# Fitting a helical minibinder to a mixed surface on a DNA-binding protein

This site asks a binder to cover exposed aliphatic and aromatic side chains while accommodating the arginines and aspartates beside them. Burying nonpolar surface is generally favorable, but taking water from a charge is costly unless it finds a partner. The target is a DNA-binding protein, or possibly one domain of it, and the binder has 75 residues.

Target sequence: MPANSGTGPVCFDWDEYERWMRQATDTLESAKVDADHAFFNWACFKAQQAGEYAIKAILHGLGYPAIGHSIVVLADRLKGLDVEIGDSLMADARLLDRHYIPPRYPNSYPSGSPLDYYDDPTSQQAIEASRRVLRFVENLANEAMEA

Starting binder: GEIYKKLLPLATEKMNEKVAEGVDVEETLEEIKEIVSEYLSKEQLAALFVEVAMEADLSDEQIEQVFDFVDELMQ

Computed backbone of the complex, before any changes:
Amino acid sequence: MPANSGTGPVCFDWDEYERWMRQATDTLESAKVDADHAFFNWACFKAQQAGEYAIKAILHGLGYPAIGHSIVVLADRLKGLDVEIGDSLMADARLLDRHYIPPRYPNSYPSGSPLDYYDDPTSQQAIEASRRVLRFVENLANEAMEA
Amino acid sequence: GEIYKKLLPLATEKMNEKVAEGVDVEETLEEIKEIVSEYLSKEQLAALFVEVAMEADLSDEQIEQVFDFVDELMQ
Repeated sequence: MPANSGTGPVCFDWDEYERWMRQATDTLESAKVDADHAFFNWACFKAQQAGEYAIKAILHGLGYPAIGHSIVVLADRLKGLDVEIGDSLMADARLLDRHYIPPRYPNSYPSGSPLDYYDDPTSQQAIEASRRVLRFVENLANEAMEA
Repeated sequence: GEIYKKLLPLATEKMNEKVAEGVDVEETLEEIKEIVSEYLSKEQLAALFVEVAMEADLSDEQIEQVFDFVDELMQ
């Protein structure tokens, strides 16, 4: 048996962090492209996905389980690790989680397409909330490197 | 639509009430689903439940149960 490091959560896993964080940043950029092309519902969904991937990135980096699709739940696990998370970031997480279902399905609405019920201001609000979540994660990862 | 907007606060209140009584979240979601399914599509119901999870006074484990329920509903 190779020597057991025995330090899973103690050693930051940069490879896993970067892998998930790359997915988060690529997804947020894709959301911006969708918004630029007036696909506002898809921009909102991708903004939620990007936030989800970003919180998963830091949890994986820290060596903790990162299961589920709720950014609220995933972010709250960081609070359980004595990471300071403010009310405004949790509000961003709740805003993003509301975009988990409706943008994807015509039957979310009584007629037409989800696109008919989304607009540019809504998509920009979601993108900006997601950007704040990604920025928070990046700052936290930098702090983990310095510790 | 308009009926969805009226159902959200009622479903949120029912969730808070049932959780305070110690009723399981999944059981409460099934109850709400039985009551509102003739008014809402499956997708509207899933969206309603995510909104309830964001509005109600639920623990992380309970929010996770709501998302699991929604995921199973949507497959």

The binder meets the target with helices 3 and 4 and the loop before helix 3. Each design makes replacements in the parent, the best binder so far, and "position" always refers to the binder. All structures and outcomes here are computed predictions, and none has been tested by experiment.

## Design 1

The replacement is A to V at position 47, where the helix 3 alanine rests against target I101 and P102. This binder is predicted to be a far weaker hit than the parent. Valine touches the same residues, so the likely trouble is fit: a branched side chain may be too bulky here, and it suits a helix less well.

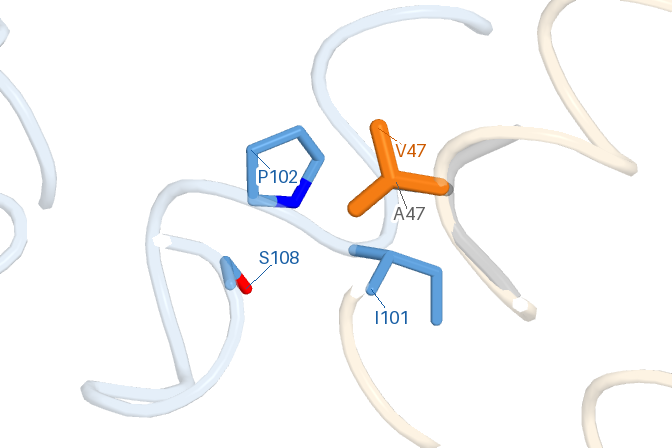
A to V at position 47, with the old side chain gray, the new one orange, and target I101, P102 and S108 blue. Dashes in these pictures mark polar contacts in a single prediction; the discussion ignores those that don't recur across predictions.

## Design 2

I to L at position 3 changes a helix 1 residue with no lasting contact with the target. Against the parent, the variant roughly ties on predicted affinity. Leucine also stays off the interface, which probably explains the tie, although binder E64 now touches target V73. The parent is kept.

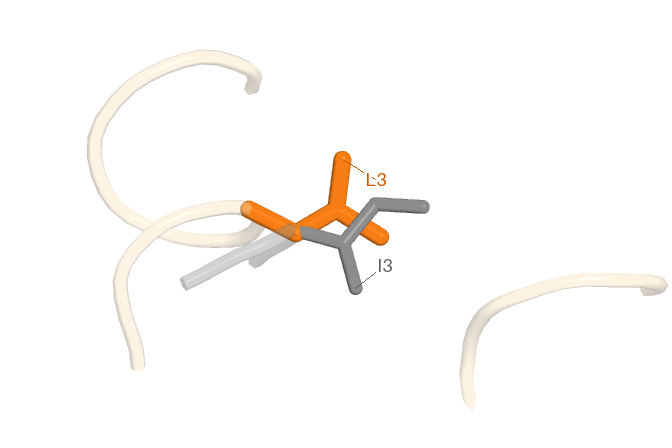
I to L at position 3, with no target residue near enough to draw.

## Design 3

Here E to W at position 55 comes with D to V at position 71. In the parent, E55 forms a salt bridge with target R98 and D71 hydrogen-bonds to target Y100. The target is expected to find this a far looser partner. No reliable bound arrangement emerges. Neither new side chain can reproduce the old polar interaction, so either loss could be responsible.

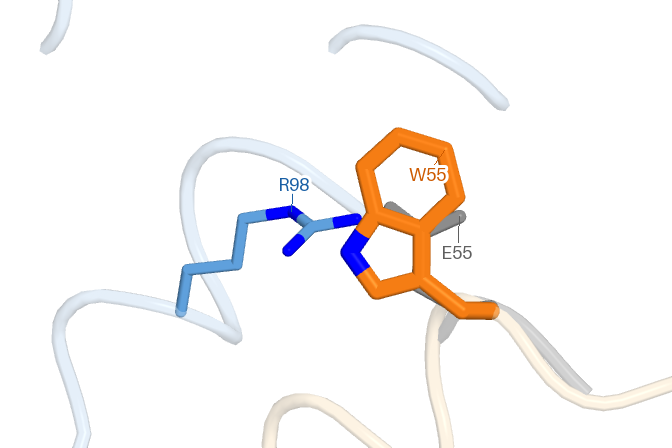
E to W at position 55, overlaid on the parent's pose beside target R98.

## Design 4

M to K at position 54 replaces a methionine nestled among target V72, R94, D97 and R98. The computed outcome is strongly negative for binding. The variant cannot be placed with confidence. Lysine has a similar reach, but presumably pays for partly burying a positive charge near the arginines, despite the neighboring aspartate.

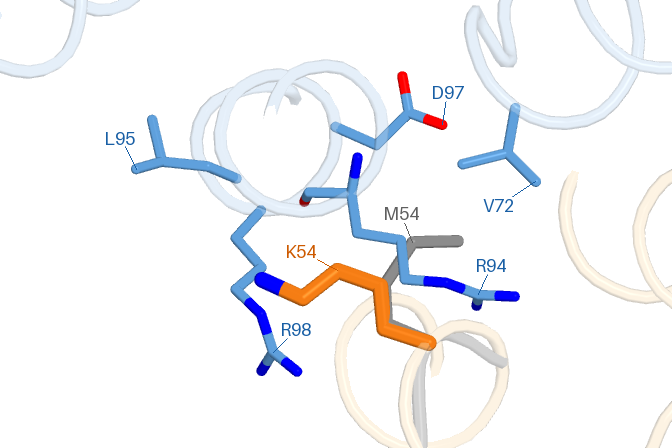
M to K at position 54, overlaid on the parent's pose among target V72, R94, L95, D97 and R98.

## Design 5

This design pairs E to I at position 43 with F to N at position 67. Binder E43 lies against target Y105 and N107, and binder F67 against target H69, S70, D97 and Y100. It is predicted to be a far weaker hit. Its binding geometry is unresolved. Losing the broad aromatic face is a plausible cost, but cannot be separated from losing the glutamate.

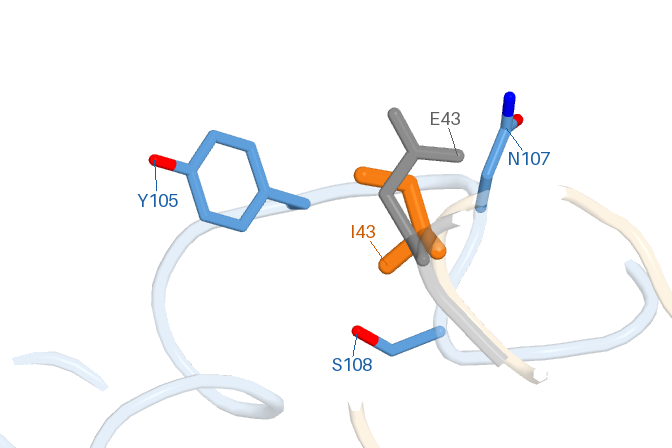
E to I at position 43, near target Y105, N107 and S108.

## Design 6

E to K at position 43 alters the contact with target Y105 and N107, while D to E at position 71 lengthens the hydrogen-bond partner of target Y100. The variant loses heavily on predicted affinity. It finds no convincing placement, and either the charge reversal or the longer acid might be the cause.

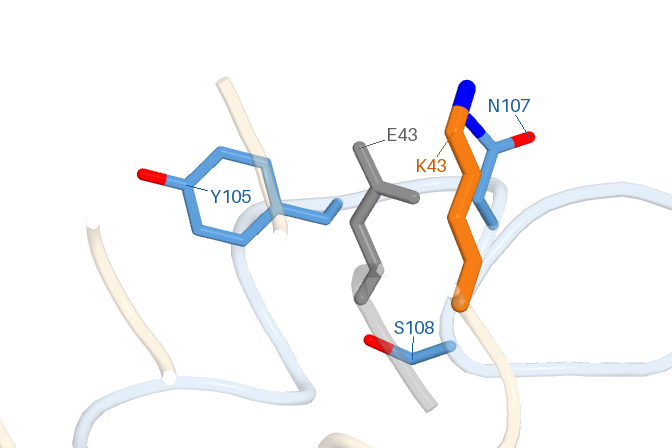
E to K at position 43, beside target Y105, N107 and S108.

## Design 7

I to Q at position 63 changes a helix 4 residue that leans on target V73. The target should find this a looser partner, according to the prediction. Glutamine still reaches that valine, but binder F67 loses touch with target D97. A polar amide probably matches the valine less well and may shift the nearby packing.

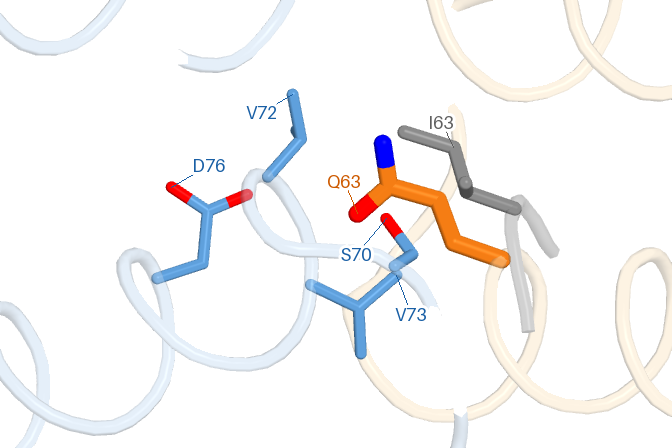
I to Q at position 63, with target S70, V72, V73 and D76.

## Design 8

S to L at position 41 accompanies E to M at position 43. The loop serine hydrogen-bonds to the backbone of target N107, and the glutamate touches target Y105 and N107. The computed effect on binding is strongly negative. There is no dependable complex to inspect. Leucine lacks serine's hydroxyl, which may unfasten the loop, though the methionine could also contribute.

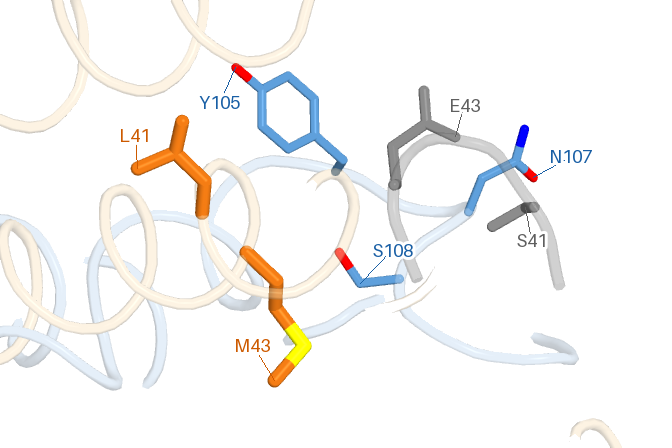
S to L at position 41 and E to M at position 43, overlaid on the parent's pose near target Y105, N107 and S108.

## Design 9

The replacements are Q to L at position 44, which touches target S108, and E to A at position 55, which pairs with target R98. This binder is a weaker predicted hit than the parent. The leucine contacts target Y109 and P110 instead, the alanine holds no steady contact, and binder S41 and E43 both let go of target N107. The cost could lie in that rearrangement, the missing salt bridge, or both.

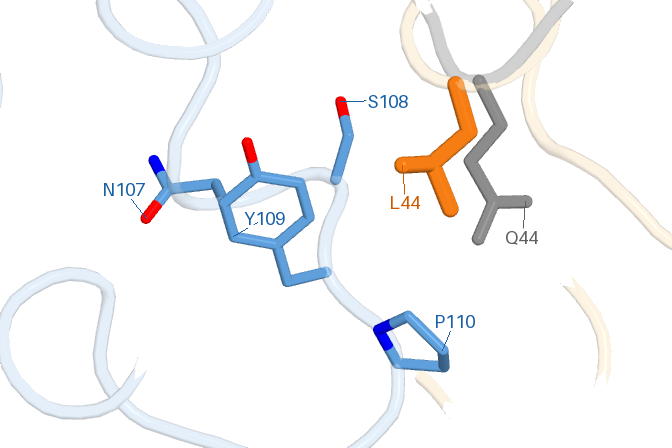
Q to L at position 44, with target N107, S108, Y109 and P110.

## Design 10

T to I at position 28, off the interface in helix 2, comes with E to D at position 55, a salt-bridge partner of target R98. Against the parent, the variant wins on predicted affinity, and both replacements carry forward. The isoleucine stays clear of the target and the aspartate keeps the bridge. A shorter acid may lose less freedom on binding, but an indirect effect from helix 2 is also possible.

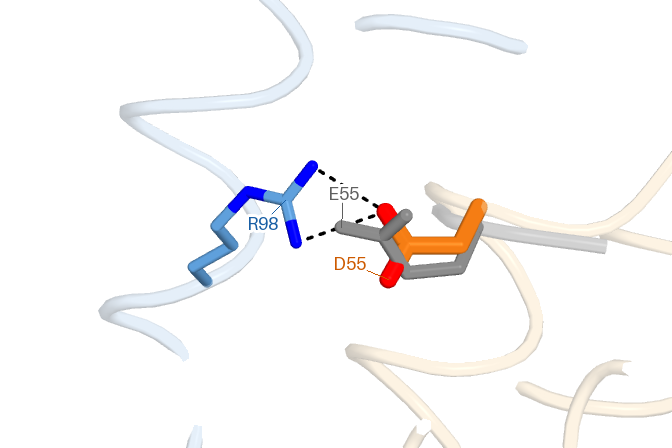
E to D at position 55, beside target R98.

## Design 11

Next come E to D at position 51 and E to Q at position 64. Binder E51 lies along target R98 and forms a salt bridge with it. Binder E64, paired with target R77 at the start, only grazes target I67, V73 and R77 in this parent. The target is expected to find the variant a tighter partner, and it becomes the parent.

The aspartate retains the bridge, while the glutamine settles against target V73. A neutral amide may be easier to hold against valine, or the shorter acid may pair more favorably; the design does not separate the two.

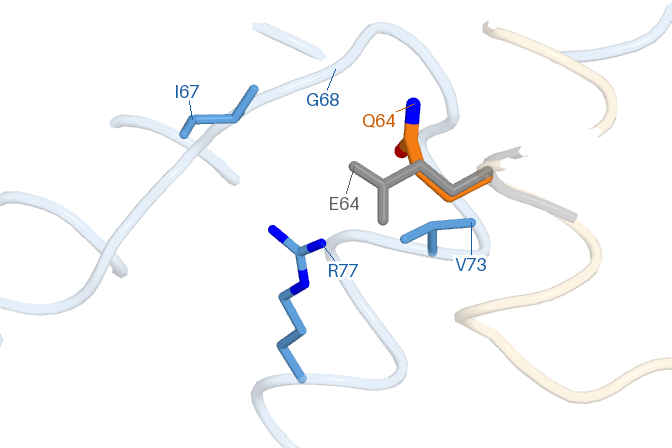
E to Q at position 64, with target I67, G68, V73 and R77.

## Design 12

E to Q at position 43 is combined with F to W at position 67. The glutamate meets target Y105 and N107, and the phenylalanine covers target H69, S70, D97 and Y100. The computed outcome is strongly negative for binding. Both new residues keep the same neighbors, so the contacts do not explain the drop. The lost charge or the larger ring might matter.

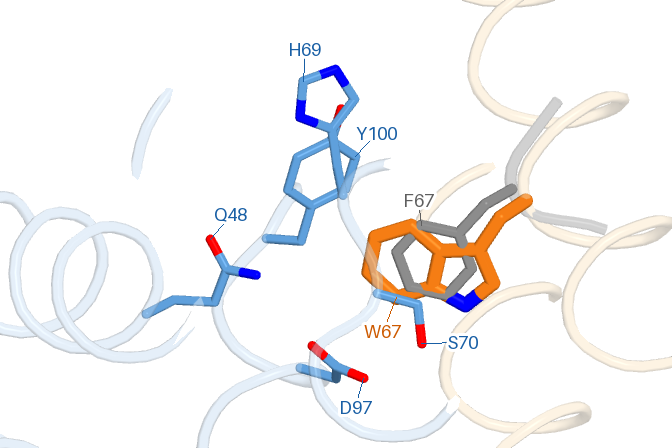
F to W at position 67, among target Q48, H69, S70, D97 and Y100.

## Design 13

D to L at position 60 comes with Q to K at position 64. Both old residues touch target V73, and the aspartate also touches target D76. The binder is predicted to be a weaker hit. The contact partners are unchanged and offer no clear reason. Leucine may be too bulky beside the target's acid, or lysine may be repelled by target R77.

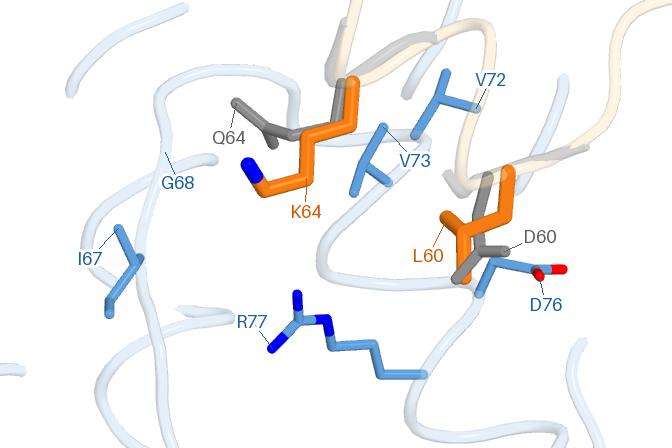
D to L at position 60 and Q to K at position 64, with target I67, G68, V72, V73, D76 and R77.

## Design 14

This design makes E to N at position 43, next to target Y105 and N107, and I to F at position 63, next to target V73. It loses by a wide margin on modelled affinity. How it would sit on the target is uncertain. Asparagine gives up both reach and charge, while the rigid phenyl ring could crowd the valine.

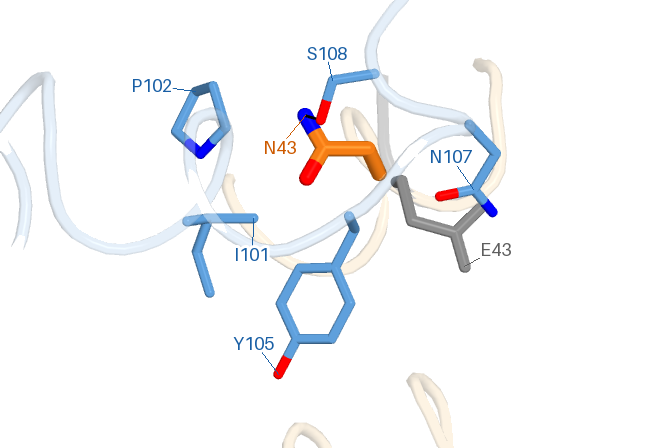
E to N at position 43, with target I101, P102, Y105, N107 and S108.

## Design 15

E to Q at position 43 is now paired with V to I at position 50. The glutamate rests on target Y105 and N107, while the valine only brushes target D97, R98 and I101. The target is predicted to find this a much looser partner.

The glutamine touches target Y105 and P106, and the isoleucine remains marginal. Binder S41 loses its hydrogen bond to target N107, binder A47 leaves target I101, and binder Q64 leaves target V73. Such scattered losses suggest that the binder shifts as a whole, which either replacement could cause.

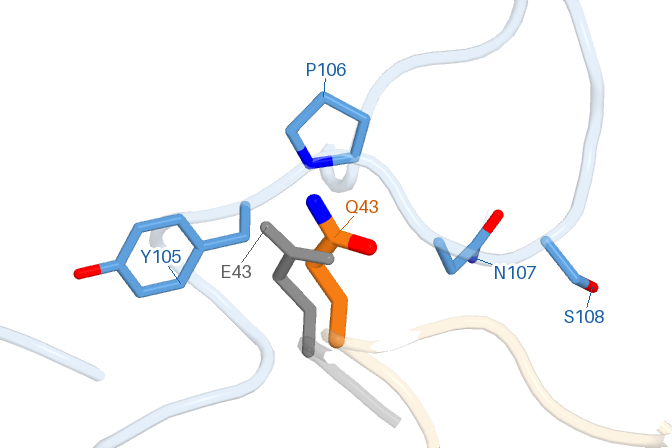
E to Q at position 43, beside target Y105, P106, N107 and S108.

## Design 16

E to V at position 43 and V to A at position 50 shorten the same two residues, one against target Y105 and N107, the other skimming target D97, R98 and I101. Computed binding is far poorer than the parent's. No well-defined complex results. The loss may reflect the missing glutamate, valine's awkwardness in a helix, or space left around the alanine.

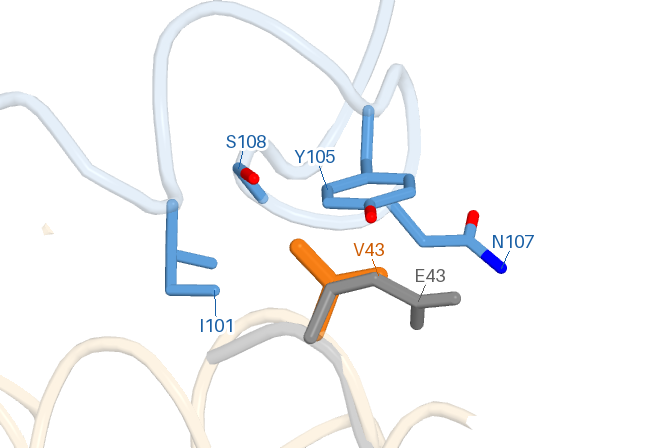
E to V at position 43, overlaid on the parent's pose near target I101, Y105, N107 and S108.

## Design 17

D to A at position 60 trims the aspartate that touches target V73 and D76. This binder is a stronger predicted hit and becomes the parent. Alanine keeps only the contact with target D76, so the gain probably comes from relieving repulsion between neighboring acids. Leucine also removes that charge in design 13, but it is larger and comes with a second replacement.

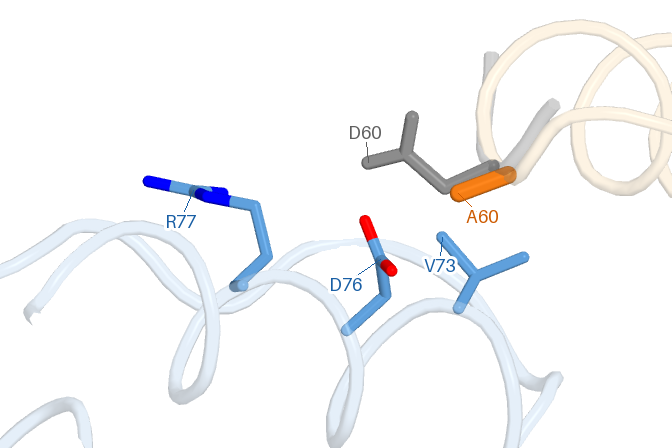
D to A at position 60, with target V73, D76 and R77.

## Design 18

A to S at position 46 and A to K at position 60 replace alanines that touch target I101 and D76, respectively. Against the parent, the variant loses on predicted affinity. Serine still meets target I101, and lysine lies against target V72 and D76 without forming a salt bridge. A hydroxyl against isoleucine or an unpaired charge could each carry a desolvation cost.

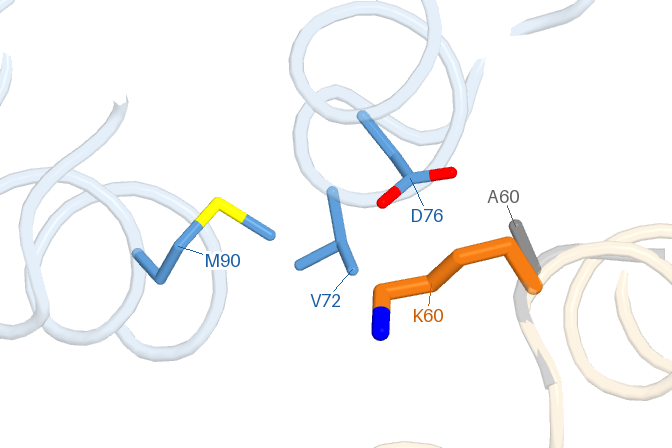
A to K at position 60, near target V72, D76 and M90.

## Design 19

A to P at position 47 comes with F to N at position 67. The alanine sits on target I101 and P102, and the phenylalanine on target H69, S70, D97 and Y100. The target is expected to find this a far looser partner. The variant has no trustworthy bound position. Proline probably distorts helix 3, and asparagine cannot supply the ring's packing, so both are suspects.

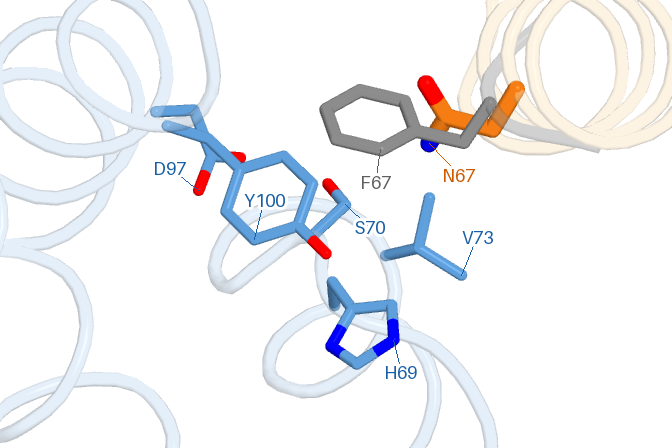
F to N at position 67, among target H69, S70, V73, D97 and Y100.

## What this target wants from a binder

Design 17 is the best overall and is predicted to bind far better than the start. It carries T to I at position 28, E to D at positions 51 and 55, D to A at position 60, and E to Q at position 64.

Final binder: GEIYKKLLPLATEKMNEKVAEGVDVEEILEEIKEIVSEYLSKEQLAALFVDVAMDADLSAEQIQQVFDFVDELMQ

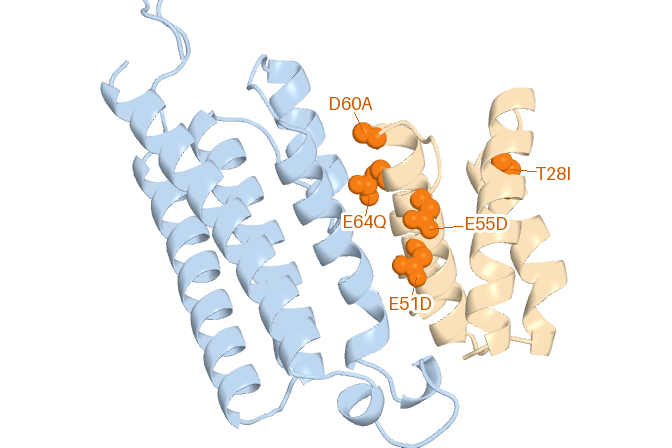
The final complex, with the target pale blue, the binder pale orange, and side chains that differ from the start as orange spheres.

The final interface is modelled with confidence, and the predictions favor keeping its nonpolar center. That means alanines at positions 46 and 47 against target I101, methionine at 54 between target V72 and its charged neighbors, isoleucine at 63 on target V73, and phenylalanine at 67 beside target H69 and Y100. Single replacements argue against branched bulk at 47, positive charge at 54 and an amide at 63. Binder V70 and M74 cover target I101 and Y105 but are never varied.

Around that center, the predictions favor short acids at positions 51 and 55 for target R98, a small neutral residue at 60 instead of an acid facing target D76, and glutamine at 64. Of these, only the change at 60 is tested alone.

They also favor leaving binder S41, E43 and Q44 in place against the target stretch from Y105 to S108, and binder D71 on target Y100. Every design that replaces the glutamate at position 43 fares far worse, although each carries another replacement too, so its importance remains an inference.